# Substitutions in a minibinder against a UTRA domain-containing protein

The target was a UTRA domain-containing protein from Bradyrhizobium.

Target sequence: PPADRDRLGVKKANKVVAITCRHSADKVPFAVEDRLIDLSSVPDAATADFSREPPGSWLLHHVPWTEAEHTISAIVADDRAAEALAIAVGAPCLVIDRYTWRSARTITAVRLLYPGDSHRLVARFKGG

Starting binder sequence: GKKRNVPAEVTVYSPYPHESLVEMAEAFAAYVYRMLYGPDVKINIEIKEVKIDKDPPHLTVKFRIREIDEND

Predicted starting complex, target first:
């Protein structure tokens, strides 16, 4: 089914754009994204239309990075997360935090929340 | 030791697979790689392919993961 995005807020201040997006399919939310974009590194983000293209996709197409740090964790949903994801307070969530840089300059920081009881990950590696 | 160059594949099962899940897949690939080969290794992760399928709904991302030198 097609997925929709609700842009819950965008703030531009002090060389940073702060974006909150809720991702939905068939009116069911499946992810919440809280993202910061460093305008000194990515000045074009100040005029980007994130209602037409998701911020993560936009950054992938417009800004190469050289280093990324990923953190995977689990939390229980607080009131904000529960409302945004249409899940119960206390329900499990998978959390992805990612920071990216280009040549030691910060590009973006993002936190993504997913309902933990409906998302599962499998990794397959081949040696060599 | 020798620097590795490893293919990896992550499947994300989700009722609503979407391109936003690519970042989750990448983070997981990095996480698992470091569990296998060391927590302090520097790596570059290149996305090679993204597919969305159903029955059950899922997104599959194929990666190439390369170890890099600190002074690359």
């Amino acid at each position: 089914p097609p997925a929709d995005r609700d842009r819950l807020g965008v703030k531009k201040a002090n060389k940073v754009v702060a974006i909150t997006c809720r991702h939905s399919a068939d009116k069911v939310p499946f992810a919440v994204e809280d993202r910061l974009i460093d305008l000194s590194s990515v000045p074009d983000a100040a005029t980007a239309d994130f209602s037409r293209e998701p911020p993560g996709s936009w950054l992938l197409h417009h800004v190469p990075w050289t280093e990324a740090e990923h953190t995977i964790s689990a939390i229980v949903a607080d009131d904000r997360a529960a409302e945004a994801l249409a899940i119960a307070v206390g329900a499990p969530c998978l959390v992805i935090d990612r920071y990216t840089w280009r040549s030691a300059r910060t590009i973006t920081a993002v936190r993504l929340l997913y309902p933990g009881d409906s998302h599962r990950l499998v990794a397959r590696f081949k040696g060599g | 030791g020798k620097k590795r160059n490893v293919p990896a594949e992550v499947t994300v099962y989700s009722p609503y697979p979407h391109e936003s899940l690519v970042e989750m897949a990448e983070a997981f690939a990095a996480y698992v790689y470091r569990m296998l080969y060391g927590p302090d290794v520097k790596i570059n992760i290149e996305i090679k392919e993204v597919k969305i399928d159903k029955d059950p709904p899922h997104l599959t991302v194929k990666f190439r993961i390369r170890e890099i030198d600190e002074n690359d």

All structures and binding outcomes here were computed rather than measured.

## Step 1: E26K

Binder Glu26, in the helix, had no assignable contacts because the starting design lacked a reliable pose. With E26K introduced, the predicted verdict was essentially no change. The variant also had no settled position, so little could be learned about charge here. The parent sequence stayed.

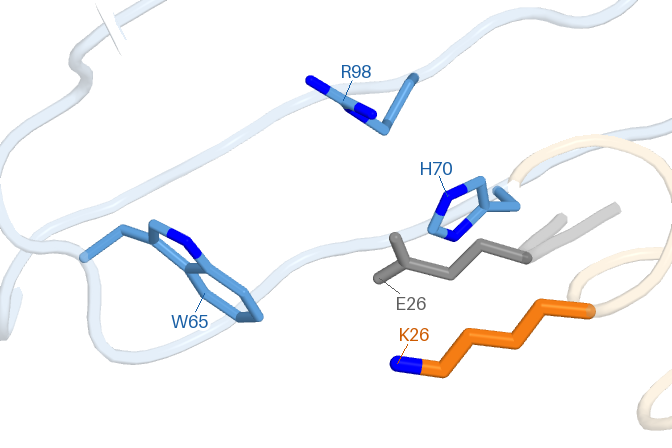
E26K beside target Trp65, His70 and Arg98, with the old side chain gray, the new one orange and target residues blue. Each close-up shows one of several predicted models, with close polar atoms joined by dashes; the discussion ignores those that don't recur across predictions.

## Step 2: A8K+V12A

Binder Ala8 and Val12, in the first strand, likewise had no defined partners. The A8K+V12A variant was predicted to bind about as tightly as the parent sequence. Its placement remained uncertain, and neither substitution was kept.

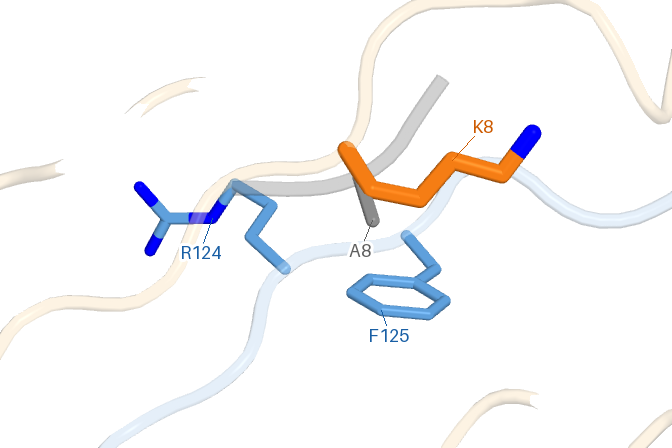
A8K near target Arg124 and Phe125.

## Step 3: L21H

Binder Leu21 sat early in the helix, without known contacts. Introduced into the parent sequence, L21H produced a large predicted gain in binding. A defined pose emerged, with His21 against target Phe30 and Tyr114 and hydrogen-bonded to target His119. Histidine can both pack against rings and form a directional bond, which probably helped fix the orientation. L21H was carried forward.

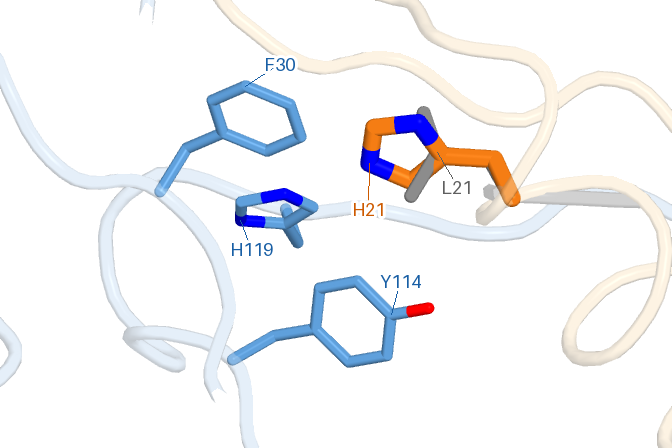
L21H with target Phe30, Tyr114 and His119.

## Step 4: Y16L+E19K

Binder Tyr16, in a loop, rested on target Ala25, Val28 and Phe30, while helical Glu19 hydrogen-bonded to target Ser57. In models of the complex, Y16L+E19K bound less favorably than the parent sequence. Leu16 reached only target Ala25, and Lys19 found no lasting partner. Either loss could have been responsible, and both substitutions were dropped.

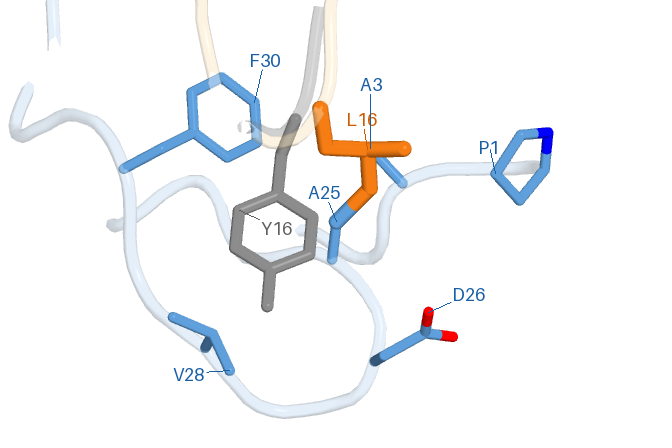
Y16L near target Ala25, Val28 and Phe30.

## Step 5: M24L

The binder's helical Met24 lay against target Leu94, Ile96, Tyr114 and Leu121. Predicted binding with M24L improved. Leu24 kept all but Leu94; elsewhere, binder Tyr31 met target His70, and binder Arg34 hydrogen-bonded to the backbone of target Ala68. The benefit may have come from a resettling of the helix rather than better local packing. The variant became the parent sequence.

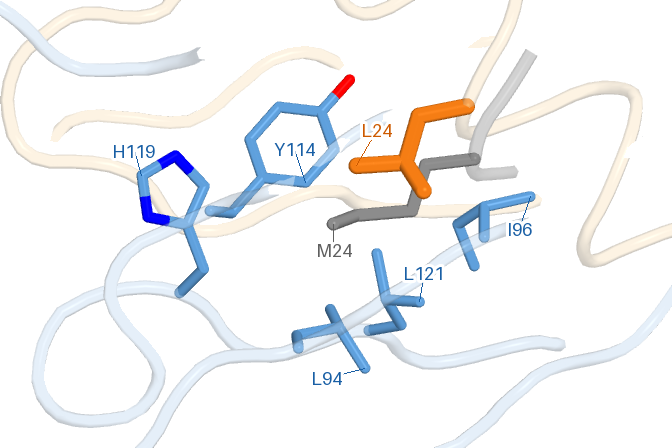
M24L among target Leu94, Ile96, Tyr114, His119 and Leu121.

## Step 6: Y16R

Binder Tyr16 still covered target Ala25, Val28 and Phe30. Owing to Y16R, the modelled complex weakened greatly. Arg16 retained those neighbors and added a hydrogen bond to the target's Ala25 backbone, although binder Tyr31 left target His70. The contacts hardly explained so large a drop, but a charged group may have suited this nonpolar patch poorly. Tyrosine stayed.

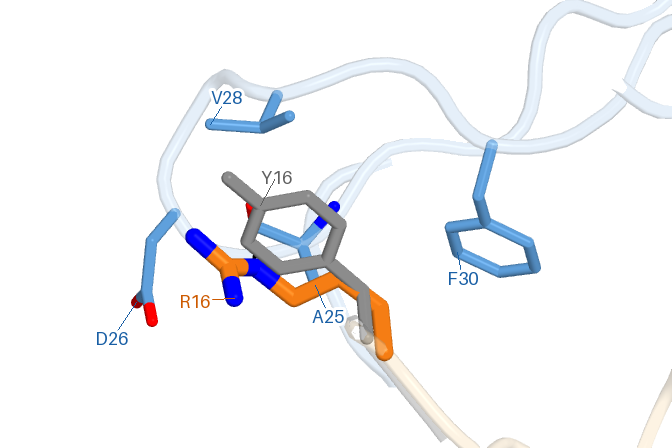
Y16R near target Ala25, Asp26, Val28 and Phe30.

## Step 7: S20A+Y31V

In the binder's helix, Ser20 touched target His23 and Pro54, and Tyr31 touched target His70 and Ile72. With S20A+Y31V introduced, the predicted verdict was improvement. Both positions kept their partners, Ala20 added target Phe30, and binder Ile43 reached target Trp65. Alanine favors helices and valine needs less room than tyrosine, so either might have helped. Both were retained.

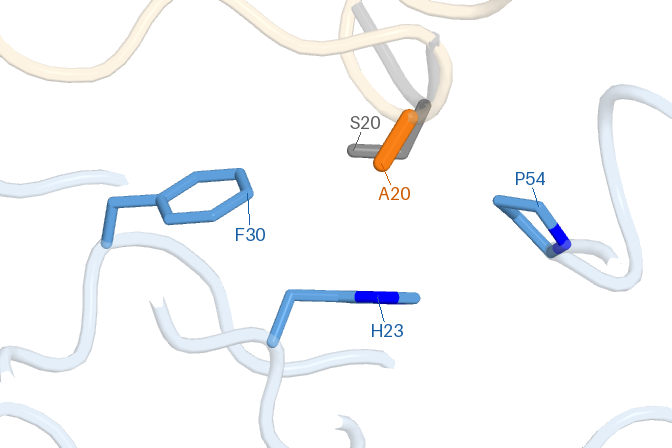
S20A with target His23, Phe30 and Pro54.

## Step 8: E9Q+Y37A

Binder Glu9, in the first strand, joined target Arg124 through a backbone hydrogen bond and a salt bridge. Helical Tyr37 only grazed target Gly127. The E9Q+Y37A variant was predicted to bind far less tightly than the parent sequence, and was discarded.

Gln9 kept only the backbone bond, and Ala37 had no stable contact. Some contacts formed elsewhere, but binder Leu36 left target Phe125 and binder Ile43 left target Trp65. The drop could not be assigned to the salt bridge alone.

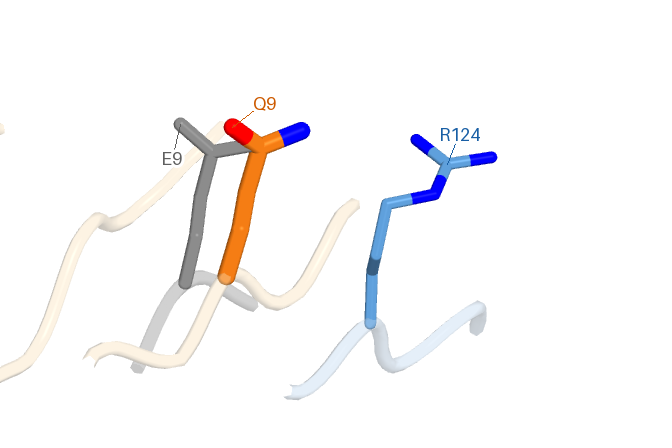
E9Q beside target Arg124.

## Step 9: L24R

Binder Leu24 nestled against target Ile96, Tyr114 and Leu121. Introduced into the parent sequence, L24R produced a large predicted loss in binding. No dependable pose remained, probably because burying a charge among these hydrophobic side chains was costly. It was not kept.

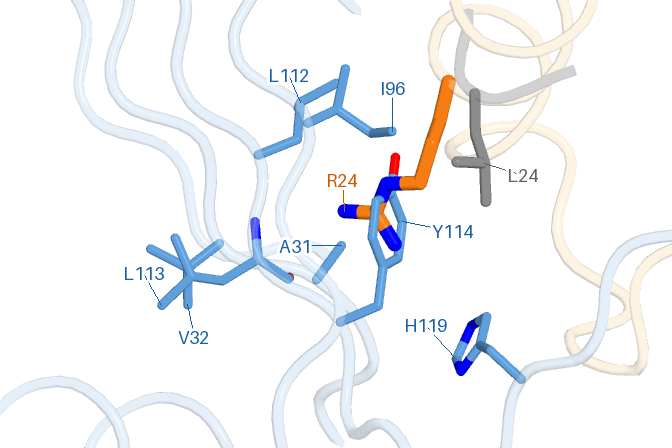
L24R laid onto the parent's pose, near target Ile96, Leu112, Tyr114 and His119.

## Step 10: S14T+L24M

Binder Ser14, in a loop, touched and hydrogen-bonded to target His119, while Leu24 occupied its hydrophobic site. In models of the complex, S14T+L24M bound more favorably than the parent sequence, and replaced it.

Thr14 added a hydrogen bond to the backbone of target Ser118, and Met24 added target His119 to leucine's partners. Binder Pro7 also gained a backbone bond to target Lys126. Leucine had earlier outperformed methionine, so either threonine supplied the gain or the preference at position 24 depended on its surroundings.

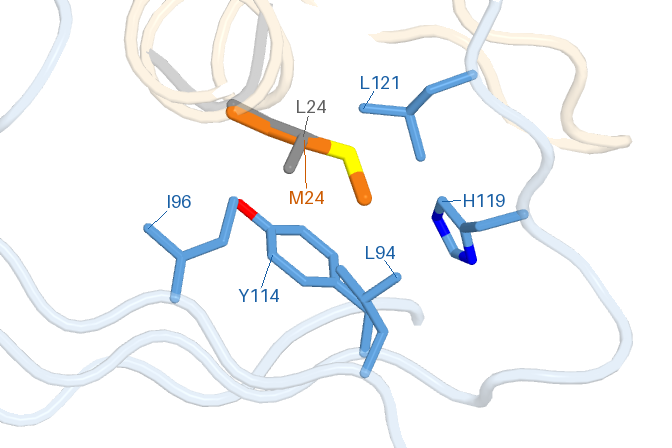
L24M among target Leu94, Ile96, Tyr114, His119 and Leu121.

## Step 11: E23D+I47W

The binder's helical Glu23 formed salt bridges with target Arg35 and Arg98 and packed against target Gly56, Leu60 and Leu112. Ile47, in the second strand, also touched target Leu60. Predicted binding with E23D+I47W worsened. Asp23 lost both bridges, and Trp47 made no persistent contact. Short reach at one site or excess bulk at the other could have been the cause. The parent sequence stayed.

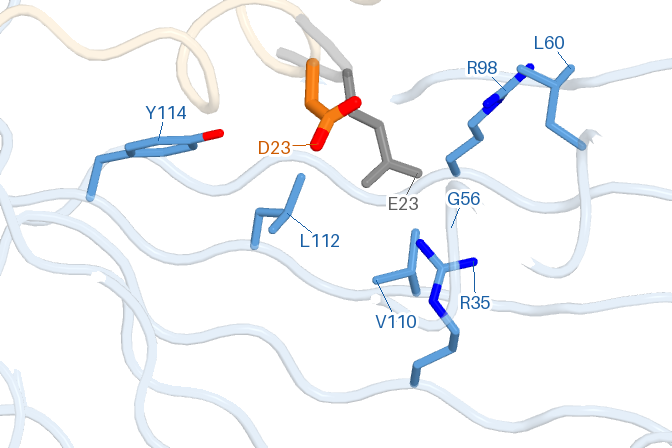
E23D near target Arg35, Leu60, Arg98 and Leu112.

## Step 12: R34L+L36Y

Late in the binder's helix, Arg34 hydrogen-bonded to the backbone of target Ala68, and Leu36 leaned on target Phe125. Owing to R34L+L36Y, the modelled complex weakened sharply. Neither new residue held a contact, and binder Phe28 and Ala30 lost target Ile72 and His70, respectively. Leucine's side chain cannot hydrogen-bond and tyrosine may have been too large, so either could have unseated the helix. Both were dropped.

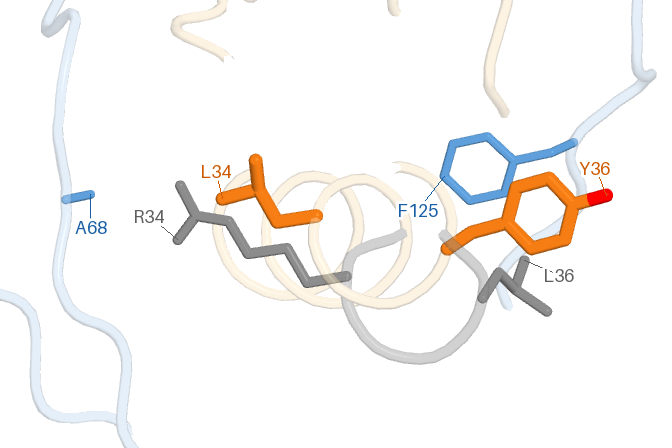
R34L+L36Y with target Ala68 and Phe125.

## Step 13: E9P+E23K

Binder Glu9 paired with target Arg124, and binder Glu23 bridged target Arg35 and Arg98. With E9P+E23K introduced, the predicted verdict was severe impairment, and the pose became uncertain. Proline lacks the backbone NH used in strand pairing, while lysine would bring positive charge toward two arginines. Either might have sufficed, and neither was kept.

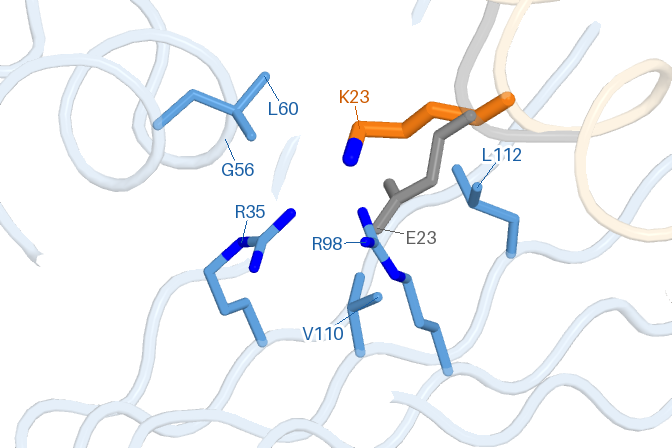
E23K near target Arg35, Leu60 and Arg98.

## Step 14: P7Q+E9R

In the binder's first strand, Pro7 made a backbone bond to target Lys126, and Glu9 made its backbone bond and salt bridge to target Arg124. The P7Q+E9R variant was predicted to bind about as tightly as the parent sequence, which stayed. Both backbone bonds survived, but the salt bridge did not. Unless Gln7 compensated, strand pairing mattered more here than charge, which suggested that the drop in step 8 owed something to Y37A.

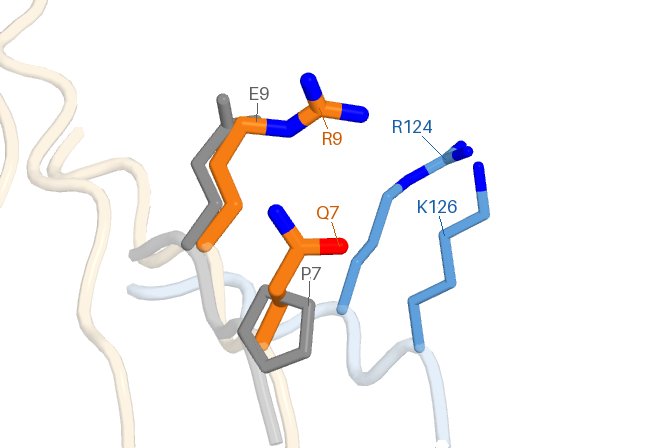
P7Q+E9R beside target Arg124 and Lys126.

## Step 15: E26D

Binder Glu26 now touched target Leu60 and Trp65, hydrogen-bonded to target Trp65 and His70, and formed a salt bridge with target Arg98. Introduced into the parent sequence, E26D produced no appreciable change in predicted binding. Asp26 lost target His70 but kept the Trp65 bond and the salt bridge, so a shorter acid apparently sufficed. Glutamate was retained.

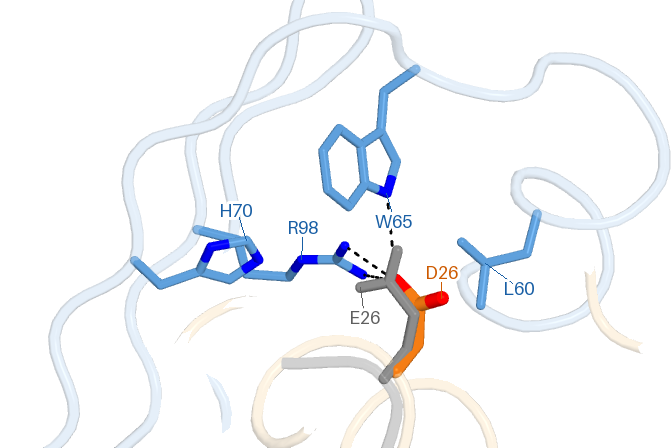
E26D with target Leu60, Trp65, His70 and Arg98.

## Step 16: A29E+I45L

The binder's helical Ala29 just brushed target Phe125, and Ile45, in the second strand, rested on target Trp65. In models of the complex, A29E+I45L bound far less favorably than the parent sequence. No trustworthy pose remained to show why. Glutamate may have forced charge into a tight nonpolar space, though leucine's different shape could also have mattered. Both were discarded.

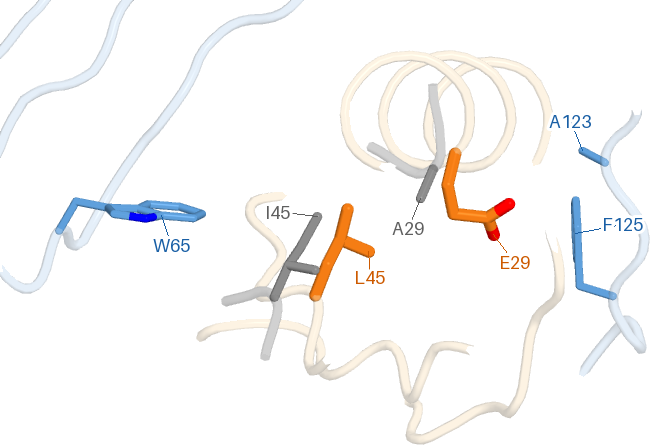
A29E+I45L near target Trp65, Ala123 and Phe125.

## Step 17: E23D

Binder Glu23 still bridged target Arg35 and Arg98. Predicted binding with E23D alone worsened. Asp23 lost both bridges and merely skimmed target Leu112 and Tyr114, while binder Ala20 lost target His23 and Pro54. Aspartate had the same charge but was probably one methylene too short, which could also account for step 11. The parent sequence stayed.

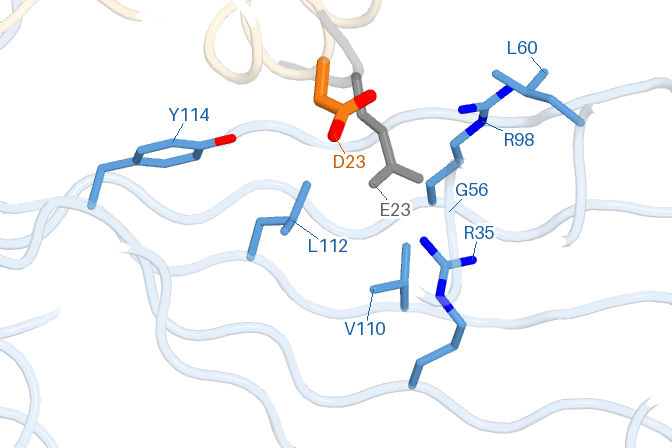
E23D near target Arg35, Arg98, Leu112 and Tyr114.

## The resulting design

The best design came from step 10 and carried S14T+S20A+L21H+Y31V, with position 24 back at methionine. It had a well-defined modelled interface and was predicted to bind far better than the starting design.

Final binder sequence: GKKRNVPAEVTVYTPYPHEAHVEMAEAFAAVVYRMLYGPDVKINIEIKEVKIDKDPPHLTVKFRIREIDEND

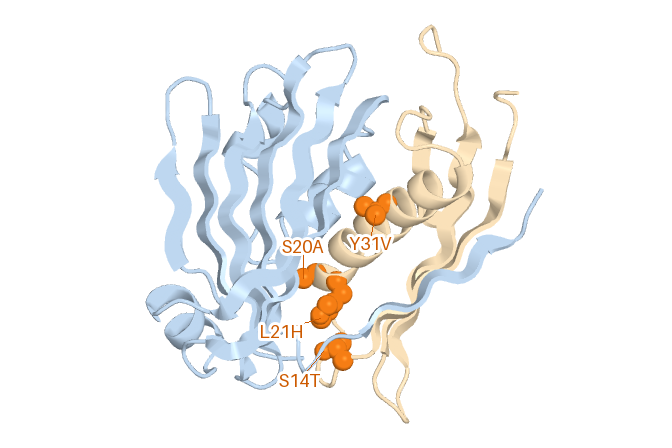
The whole final complex, with the target pale blue, the binder pale orange and side chains that differ from the start as orange spheres.

## What this target wants from a binder

The predictions favored a strand paired with the target's backbone and a helix laid across its hydrophobic surface. Binder positions 7, 9, 11 and 13 bonded to target Lys126, Arg124, Val122 and Arg120, and an intact backbone at position 9 appeared more important than its charge.

Binder His21 gave the clearest single gain, combining ring packing with a hydrogen bond to target His119. Position 24 favored leucine or methionine against target Ile96, Tyr114 and Leu121, and position 16 favored tyrosine over target Val28 and Phe30. Position 23 needed glutamate's reach to target Arg35 and Arg98, whereas position 26 accepted either acid. Binder Thr14, Ala20 and Val31 were favored, though only within paired substitutions.

The predictions argued against arginine at binder positions 16 and 24 and aspartate at 23. Paired substitutions also cautioned against proline at 9, lysine at 23, glutamate at 29, and replacing binder Arg34, Leu36 or Tyr37.